# Designing a minibinder for a bacterial ACT domain-containing protein

The target is a bacterial ACT domain-containing protein.

Target sequence: MHAFHIHYRNTQGTLMRILTAVSRRGLEIHYLRALSSGSEHRADILLEVNPKQIGQLCRDWHAIVDVTDVRVGSPTPEMLGAAAGFGGPHPPASAGASGRSATAAMA

Starting binder sequence: DEKDIVEIVLELLEEAMEDARKGKASPSEMEEDLDLLMRLRRLYYRQTGYDEELEERFERRKEKIERYVRERER

In silico complex, binder last:
């Protein structure tokens, strides 16, 4: 899997166009969030893609008027955890991280 | 500030509905938007779990968009 960081200006419809480029290629979005600081926005998208598809997506995204930059990287543990439906890495010592697991870790 | 997947889905749904209502989207564009929104609904369940209120709002808006599609195809 690859993490995509798409920088854009928040005009109406820009995020929809970013996501439509993914959907039109039949790709499943495994993780999505948006971050903002003033007028600067970044969409973080996790996709399962090969190198050819990465090139195609980046070209499609750069063609969108208000997209200012596209970066590709490795997924973070947060992204992978959220994509698995657990909301992030599990606490130390397992799902039983209630009092028992914490006690075990101290031993 | 970070927008979680629920807020993102709701904003996109409102944008799609408004564009459909104003006649700024063709029937095929409205259907593409609905397909994307259906995929994002599945994603938000995976990231945040089921939310009955969001599901009800989503279905209500989806039905409105579908109605606009039928009206524009005539």
């Amino acid at each position: 899997m690859h993490a995509f960081h798409i920088h854009y200006r928040n005009t109406q419809g820009t995020l929809m166009r970013i996501l439509t480029a993914v959907s039109r290629r039949g790709l499943e979005i495994h993780y999505l969030r948006a971050l903002s600081s003033g007028s600067e926005h970044r969409a973080d998208i996790l996709l399962e893609v090969n190198p050819k598809q990465i090139g195609q997506l980046c070209r499609d995204w750069h063609a969108i008027v208000d997209v200012t930059d596209v970066r590709v990287g490795s997924p973070t543990p947060e992204m992978l955890g959220a994509a698995a439906g657990f909301g992030g890495p599990h606490p130390p010592a397992s799902a039983g991280a209630s009092g028992r697991s914490a006690t075990a870790a101290m031993a | 500030d970070e927008k979680d997947i629920v807020e993102i889905v709701l904003e996109l749904l409102e944008e799609a509905m408004e564009d459909a209502r104003k006649g700024k989207a063709s029937p095929s564009e409205m259907e593409e938007d609905l397909d994307l929104l259906m995929r994002l609904r599945r994603l938000y369940y995976r990231q945040t779990g089921y939310d009955e209120e969001l599901e009800e709002r989503f279905e209500r808006r989806k039905e409105k968009i579908e109605r606009y599609v039928r009206e524009r195809e005539r």

All structures and binding effects here are computed rather than measured, so they may be mistaken.

## The N-terminal strand, the first helix and the loop beyond

Problem: What happens when the starting binder, our baseline, receives E2Y in its N-terminal strand and A16G in its first helix?

Solution: Computed binding goes down, and the baseline stays. Binder Glu2 forms a salt bridge with target Arg33 and rests against target Leu35, though near the like charge of target Glu78. Binder Ala16 only grazes target Met16. The mutant cannot be placed reliably, so its contacts are unknown. Tyrosine removes a charge and glycine tends to loosen helices; either could be responsible.

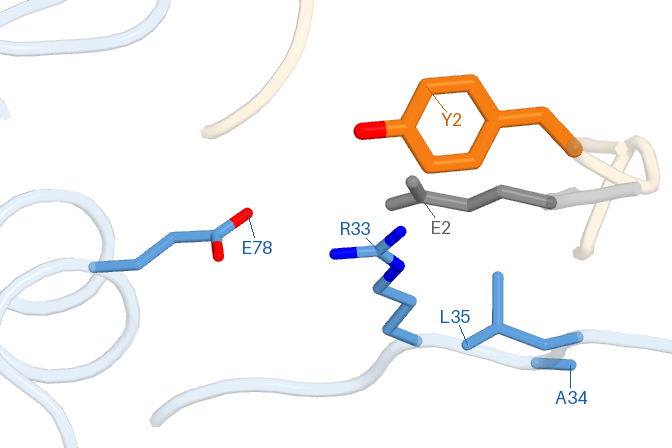
E2Y is shown with the old side chain in gray, the new one in orange, and target Arg33, Ala34, Leu35 and Glu78 in blue. Throughout, dashed lines are the polar contacts of just the one model drawn; only those that persist from model to model count as bonds in the text.

Problem: How does A25V, in the loop after the binder's first helix, fare?

Solution: It is predicted to be tolerated, with no real change, and is not kept. Neither alanine nor the bulkier valine makes lasting contact with the target, so the added hydrophobic surface probably has nothing to cover.

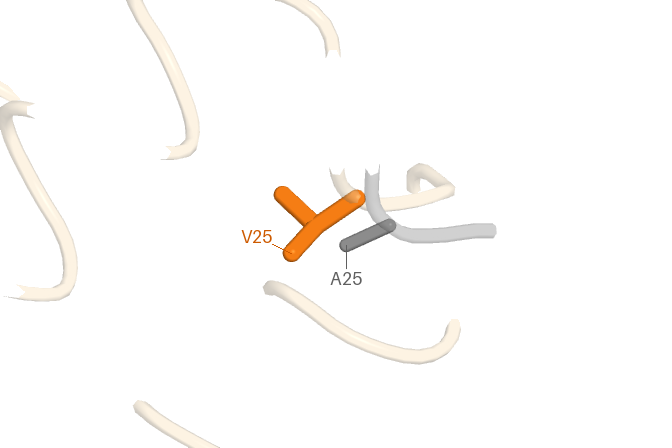
A25V is shown, with no target residue near enough to draw.

Problem: What follows from D1S in the strand together with T48N in the second helix?

Solution: The pair is computed to be favorable and becomes the baseline. Binder Asp1 makes a backbone-to-backbone hydrogen bond with target Ser36; Ser1 keeps it and also hydrogen bonds to that residue in a new way. Binder Asn48 brushes target Pro89, where threonine had no regular partner, while binder Glu15 stops resting on target Gln12. A small hydroxyl side chain may secure the end of the strand, although neither substitution is tested alone.

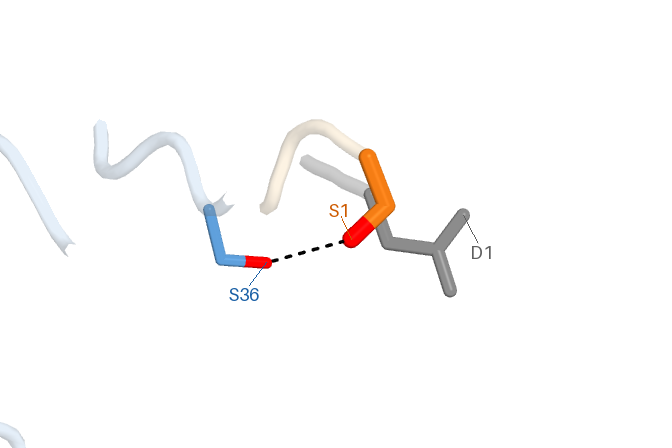
D1S is shown beside target Ser36.

Problem: What do I8T in the first helix and L43I in the second do?

Solution: Computed binding goes down sharply, and both are discarded. Binder Ile8 lies against target Leu32, Arg33 and Ala34, whereas the smaller, polar Thr8 holds no stable contact. Binder Leu43 meets target Ile29 and His30, but Ile43 reaches only Ile29.

The binder also shifts: its Leu40 meets target Leu19, its Arg46 bonds to the backbone of target Ile29, and its Ser1 loses the added bond to target Ser36. Loss of a hydrophobic anchor at position 8 is a plausible cause, but the altered branching at position 43 may contribute.

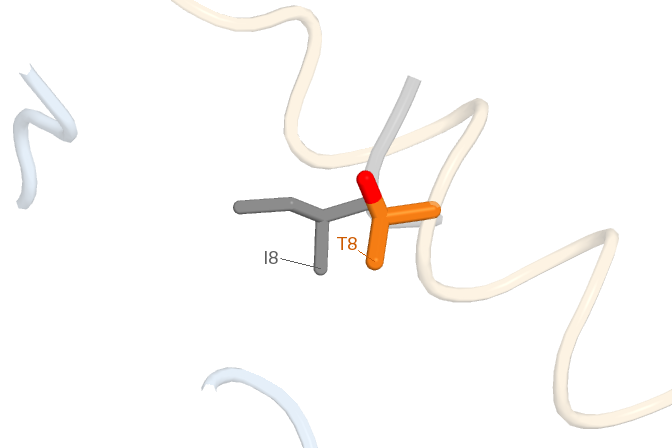
I8T is shown with the old binder overlaid on the new pose and no target residue close enough to draw.

Problem: How does the baseline respond to E2V in the strand and R67E in the third helix?

Solution: This mutant is computed to be unfavorable and is set aside. Binder Val2 lies against target Arg33 and Leu35 but cannot replace glutamate's salt bridge to Arg33. Binder position 67 stays clear of the target with either charge. The missing bridge may matter here, though the charge reversal could also act within the binder.

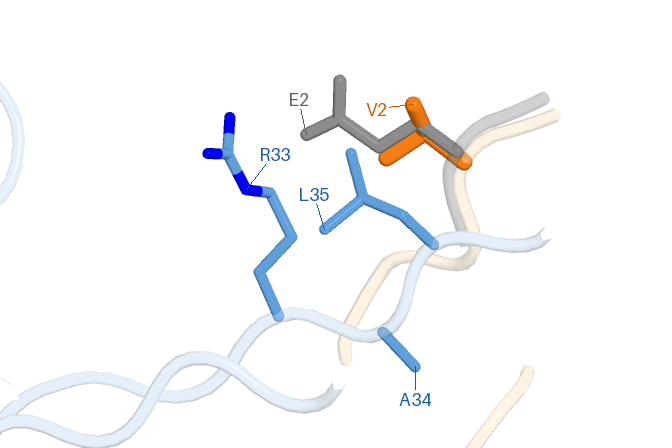
E2V is shown with target Arg33, Ala34 and Leu35, the old binder overlaid on the new pose.

## The helical face and the strand beside it

Problem: What is the effect of I5V in the first helix combined with D33H in the second?

Solution: Computed binding goes up by a large margin, and both join the baseline. Binder Val5 keeps isoleucine's contact with target Leu32, and binder His33 keeps aspartate's contact with target Met16. Elsewhere, binder Leu36 gains packing against target Thr20. A histidine ring may suit the nonpolar methionine better than a carboxylate does, but the similar contacts leave the size of the gain unexplained, and the credit cannot be divided.

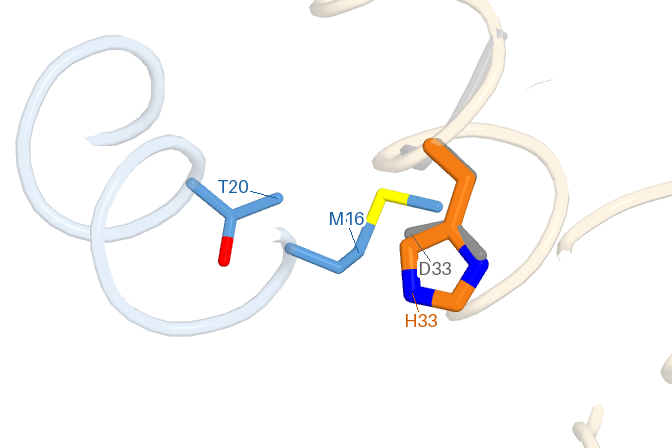
D33H is shown with target Met16 and Thr20, the old binder superimposed on the new pose.

Problem: What comes of D4N, in the loop after the strand, with E32D in the second helix?

Solution: The combination is predicted to be damaging, so the baseline stands. Binder position 4 has no persistent target contact before or after. Binder Glu32 leans on target Arg24, while the shorter Asp32 only skims Arg24 and Thr20, and binder Leu36 loses its hold on target Thr20. The charge at position 32 is conserved, so any cost there probably reflects reach or aspartate's poorer fit in helices.

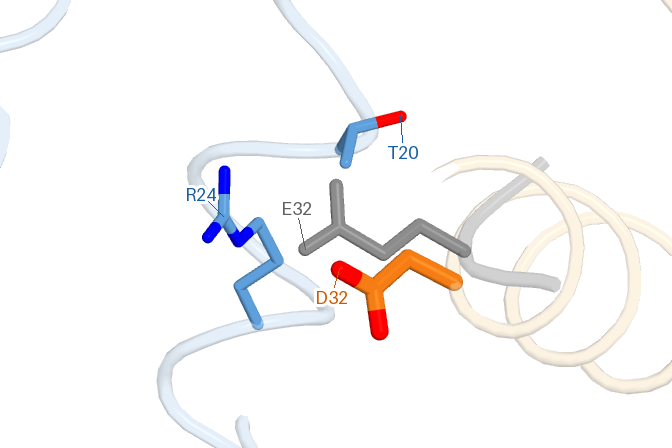
E32D is shown with target Thr20 and Arg24.

Problem: What does E2V do by itself on this baseline?

Solution: It is computed to be unfavorable, and Glu2 stays. Glutamate lies along target Arg33 and Leu35 and pairs with the arginine's charge; valine retains only Leu35. Binder Leu36 also parts from target Thr20. Here the loss belongs to E2V, which suggests that engaging Arg33 is useful in this background.

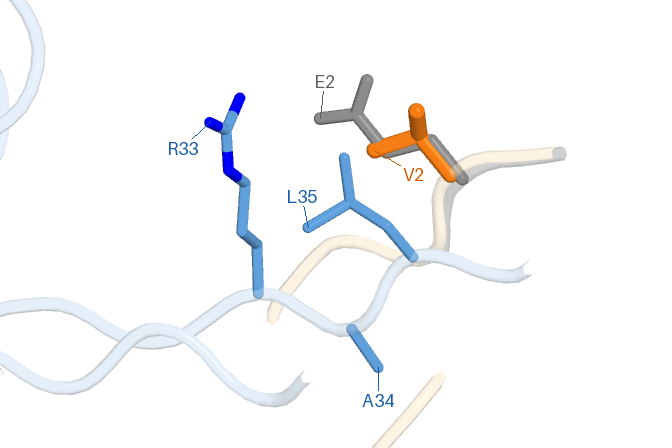
E2V is shown with target Arg33, Ala34 and Leu35.

Problem: Suppose E32D is paired with R39A, also in the second helix: what then?

Solution: The mutant is predicted to be severely damaging and is dropped. Binder Asp32 sits against target Thr20 instead of Arg24. Binder Arg39 lightly touches target Ser23, Gly26 and Leu27, and alanine gives up those contacts.

The binder moves, and its Arg46 gains a bond to the backbone of target Ile29. Its Ser1 loses all hydrogen bonding to target Ser36, and its Glu2 loses the bridge to target Arg33. The long side chains at 32 and 39 may together help position the binder so that its strand can engage.

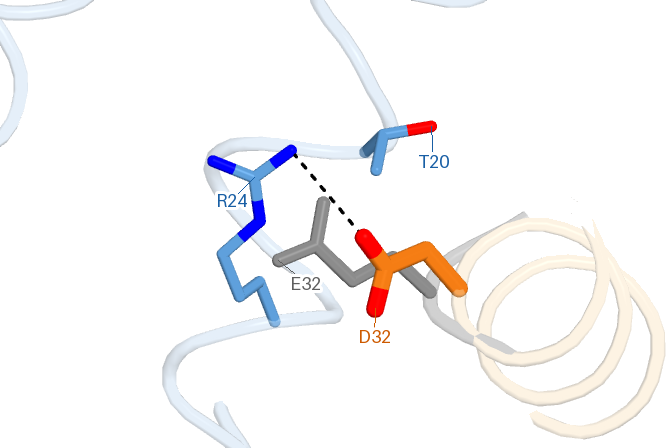
E32D is shown with target Thr20 and Arg24, the old binder laid over the new pose.

## In and around the helical bundle

Problem: What should we expect from V9L in the first helix?

Solution: It is predicted to be advantageous and enters the baseline. Neither valine nor leucine keeps contact with the target, so contacts do not explain the gain. Leucine favors helices more than valine does and might steady the segment carrying binder Ile8 and Leu12.

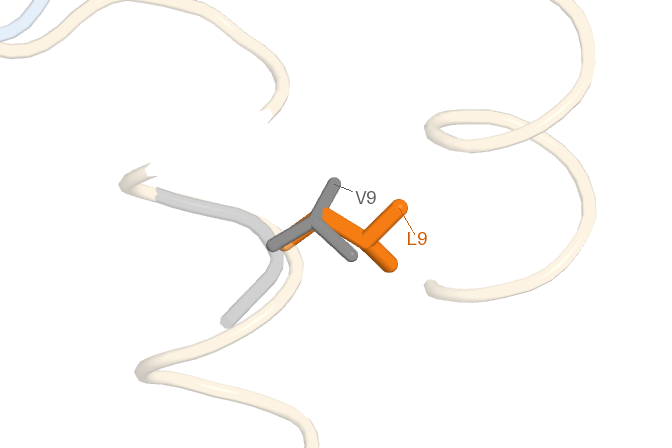
V9L is shown, with no target residue within drawing range.

Problem: How do D4N in the loop and D35E in the second helix fare together?

Solution: Computed binding is essentially unchanged, and neither is carried forward. Binder position 4 grazes target Leu32 as either aspartate or asparagine. Binder Asp35 has a faint contact with target Ser23 that Glu35 lacks. Such marginal contacts probably contribute little.

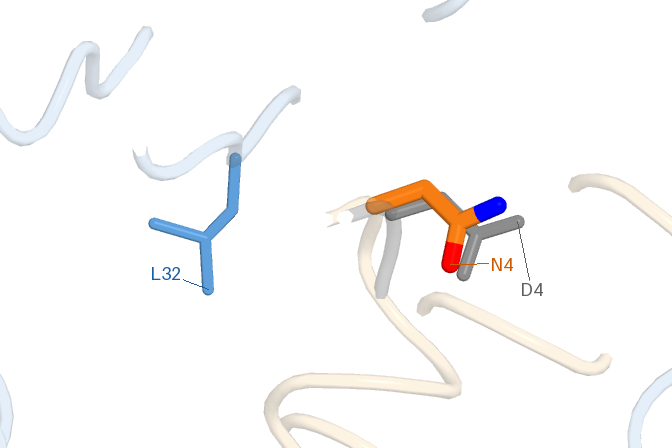
D4N is shown near target Leu32, with the old binder overlaid on the new pose.

Problem: What does K62R in the third helix do?

Solution: The substitution is computed to be neutral, leaving the baseline as it is. Both side chains are positive and neither engages the target, so the interface presumably sees little difference.

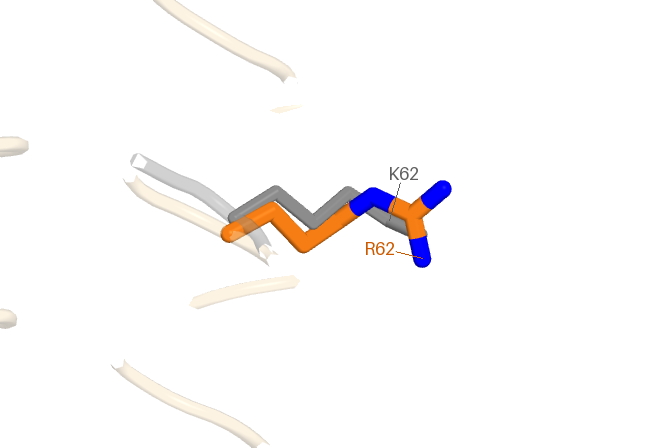
K62R is shown, with no target residue close enough to include.

## The rim of the interface and the strand

Problem: What results from R46K in the second helix plus R72M in the third?

Solution: The pair is predicted to be tolerated, without gain, and is not adopted. Binder Arg46 forms a salt bridge with target Glu28. Lys46 instead hydrogen bonds to the backbone of target Ala83, rests on target Gly85 and pairs backbone to backbone with target Phe86. Binder position 72 remains out of contact. The new interactions may offset the lost bridge.

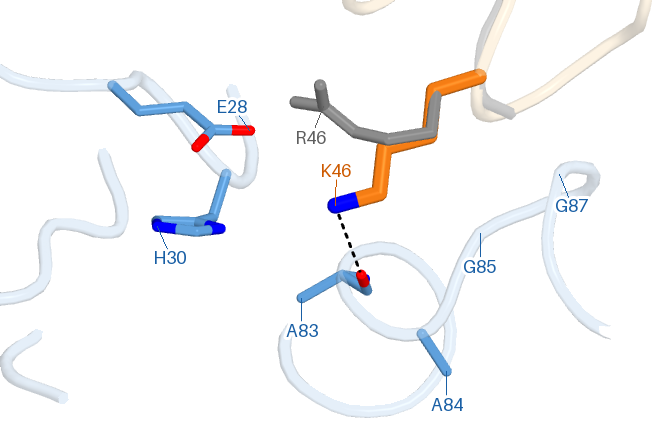
R46K is shown with target Glu28, His30, Ala83, Ala84, Gly85 and Gly87, the old binder overlaid on the new pose.

Problem: What about E15K in the first helix with L43M in the second?

Solution: Computed binding goes down, and the baseline is retained. Binder Glu15 hydrogen bonds to the backbone of target Gly13, whereas Lys15 merely brushes target Gln12 and Gly13. Binder Met43 keeps leucine's contacts with target Ile29 and His30 and adds Tyr31. Lysine's side chain cannot accept a hydrogen bond as glutamate's can, which may outweigh the wider packing, though methionine's flexibility could carry its own cost.

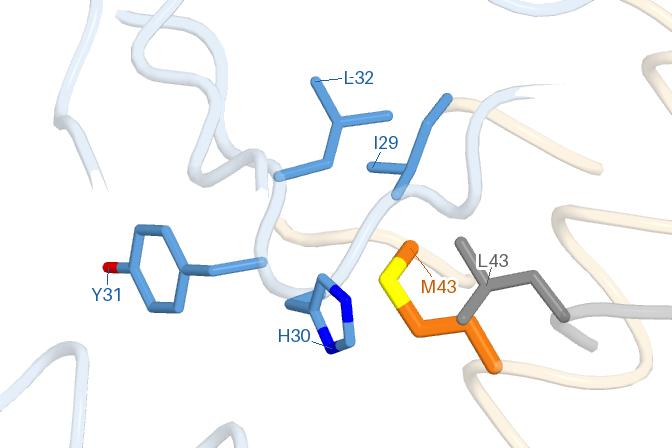
L43M is shown with target Ile29, His30, Tyr31 and Leu32.

Problem: How does the design fare with K24R in the loop between helices and Q47E in the second helix?

Solution: Computed binding holds about level, and neither is kept. Binder Arg24 just reaches target Gln12, where lysine had no regular contact. Binder Glu47 trades glutamine's bond to the backbone of target Ala82 for a salt bridge with target Arg33, and binder Asp4 settles against that arginine too. This looks like an even exchange of polar interactions.

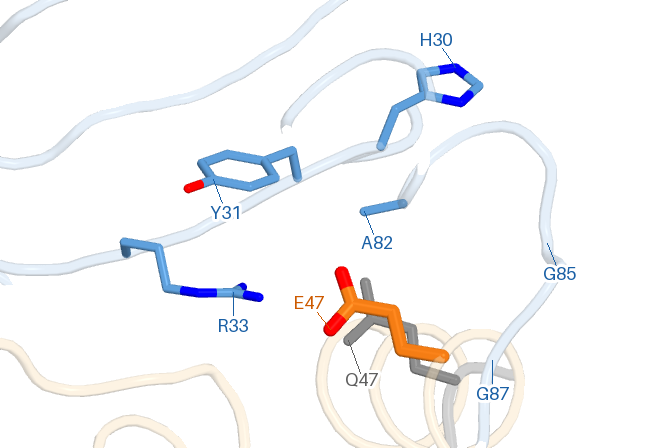
Q47E is shown with target His30, Tyr31, Arg33, Ala82, Gly85 and Gly87.

Problem: What does E2V do now that the baseline carries Leu9?

Solution: Here it is predicted to be tolerated, with little change, and the baseline keeps Glu2. Valine again holds target Leu35 while giving up the packing and salt bridge with target Arg33. Binder Ile8 gains contact with target Leu15, and binder Gln47 loses its bond to target Ala82. The new packing may compensate; the value of the bridge appears to depend on the rest of the binder.

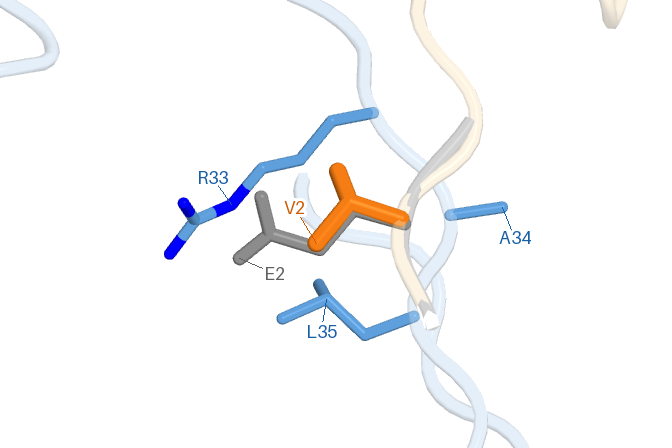
E2V is shown alongside target Arg33, Ala34 and Leu35.

## The whole interface

The best design carries D1S, I5V, V9L, D33H and T48N, and its computed binding is far better than that of the start, with a confidently predicted interface.

Final binder sequence: SEKDVVEILLELLEEAMEDARKGKASPSEMEEHLDLLMRLRRLYYRQNGYDEELEERFERRKEKIERYVRERER

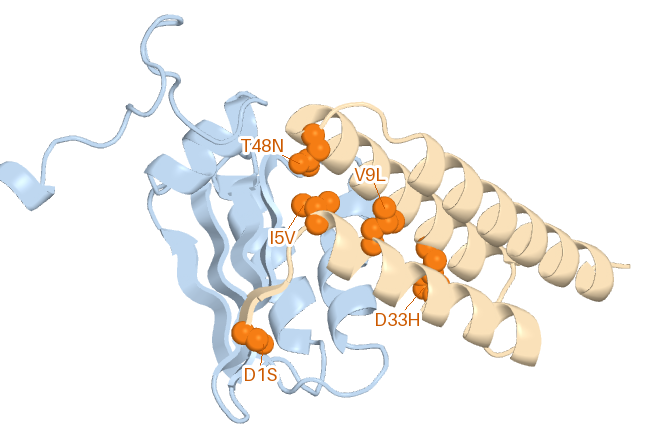
The final complex is shown with the target in pale blue, the binder in pale orange and the side chains that differ from the start as orange spheres.

The predictions favor a short binder strand whose positions 1 and 3 pair with the backbone of target Ser36 and Ala34. Serine suits position 1. Glutamate is the safer choice at position 2, facing target Arg33, although valine matches it in one background.

Behind the strand, they favor hydrophobic side chains: binder Ile8 on target Leu32 through Ala34, Leu12 on target Met16, Leu36 on target Leu19, Thr20 and Ser23, Leu40 on target Leu32, and Leu43 on target Ile29 and His30. Binder His33, against target Met16, is favored in company with Val5, and Leu9 helps without steady target contact.

At the rim, they favor long polar side chains: binder Glu15 at the backbone of target Gly13, Glu32 at target Arg24, and Arg39 at target Ser23. Binder Arg46 and Gln47, which meet target Glu28 and Ala82, accept substitutions that find other polar partners.

The predictions argue against pairing a small polar residue at 8 with isoleucine at 43, tyrosine at 2 with glycine at 16, or lysine at 15 with methionine at 43. They also disfavor both mutants that shorten binder Glu32, especially the one that removes Arg39 as well.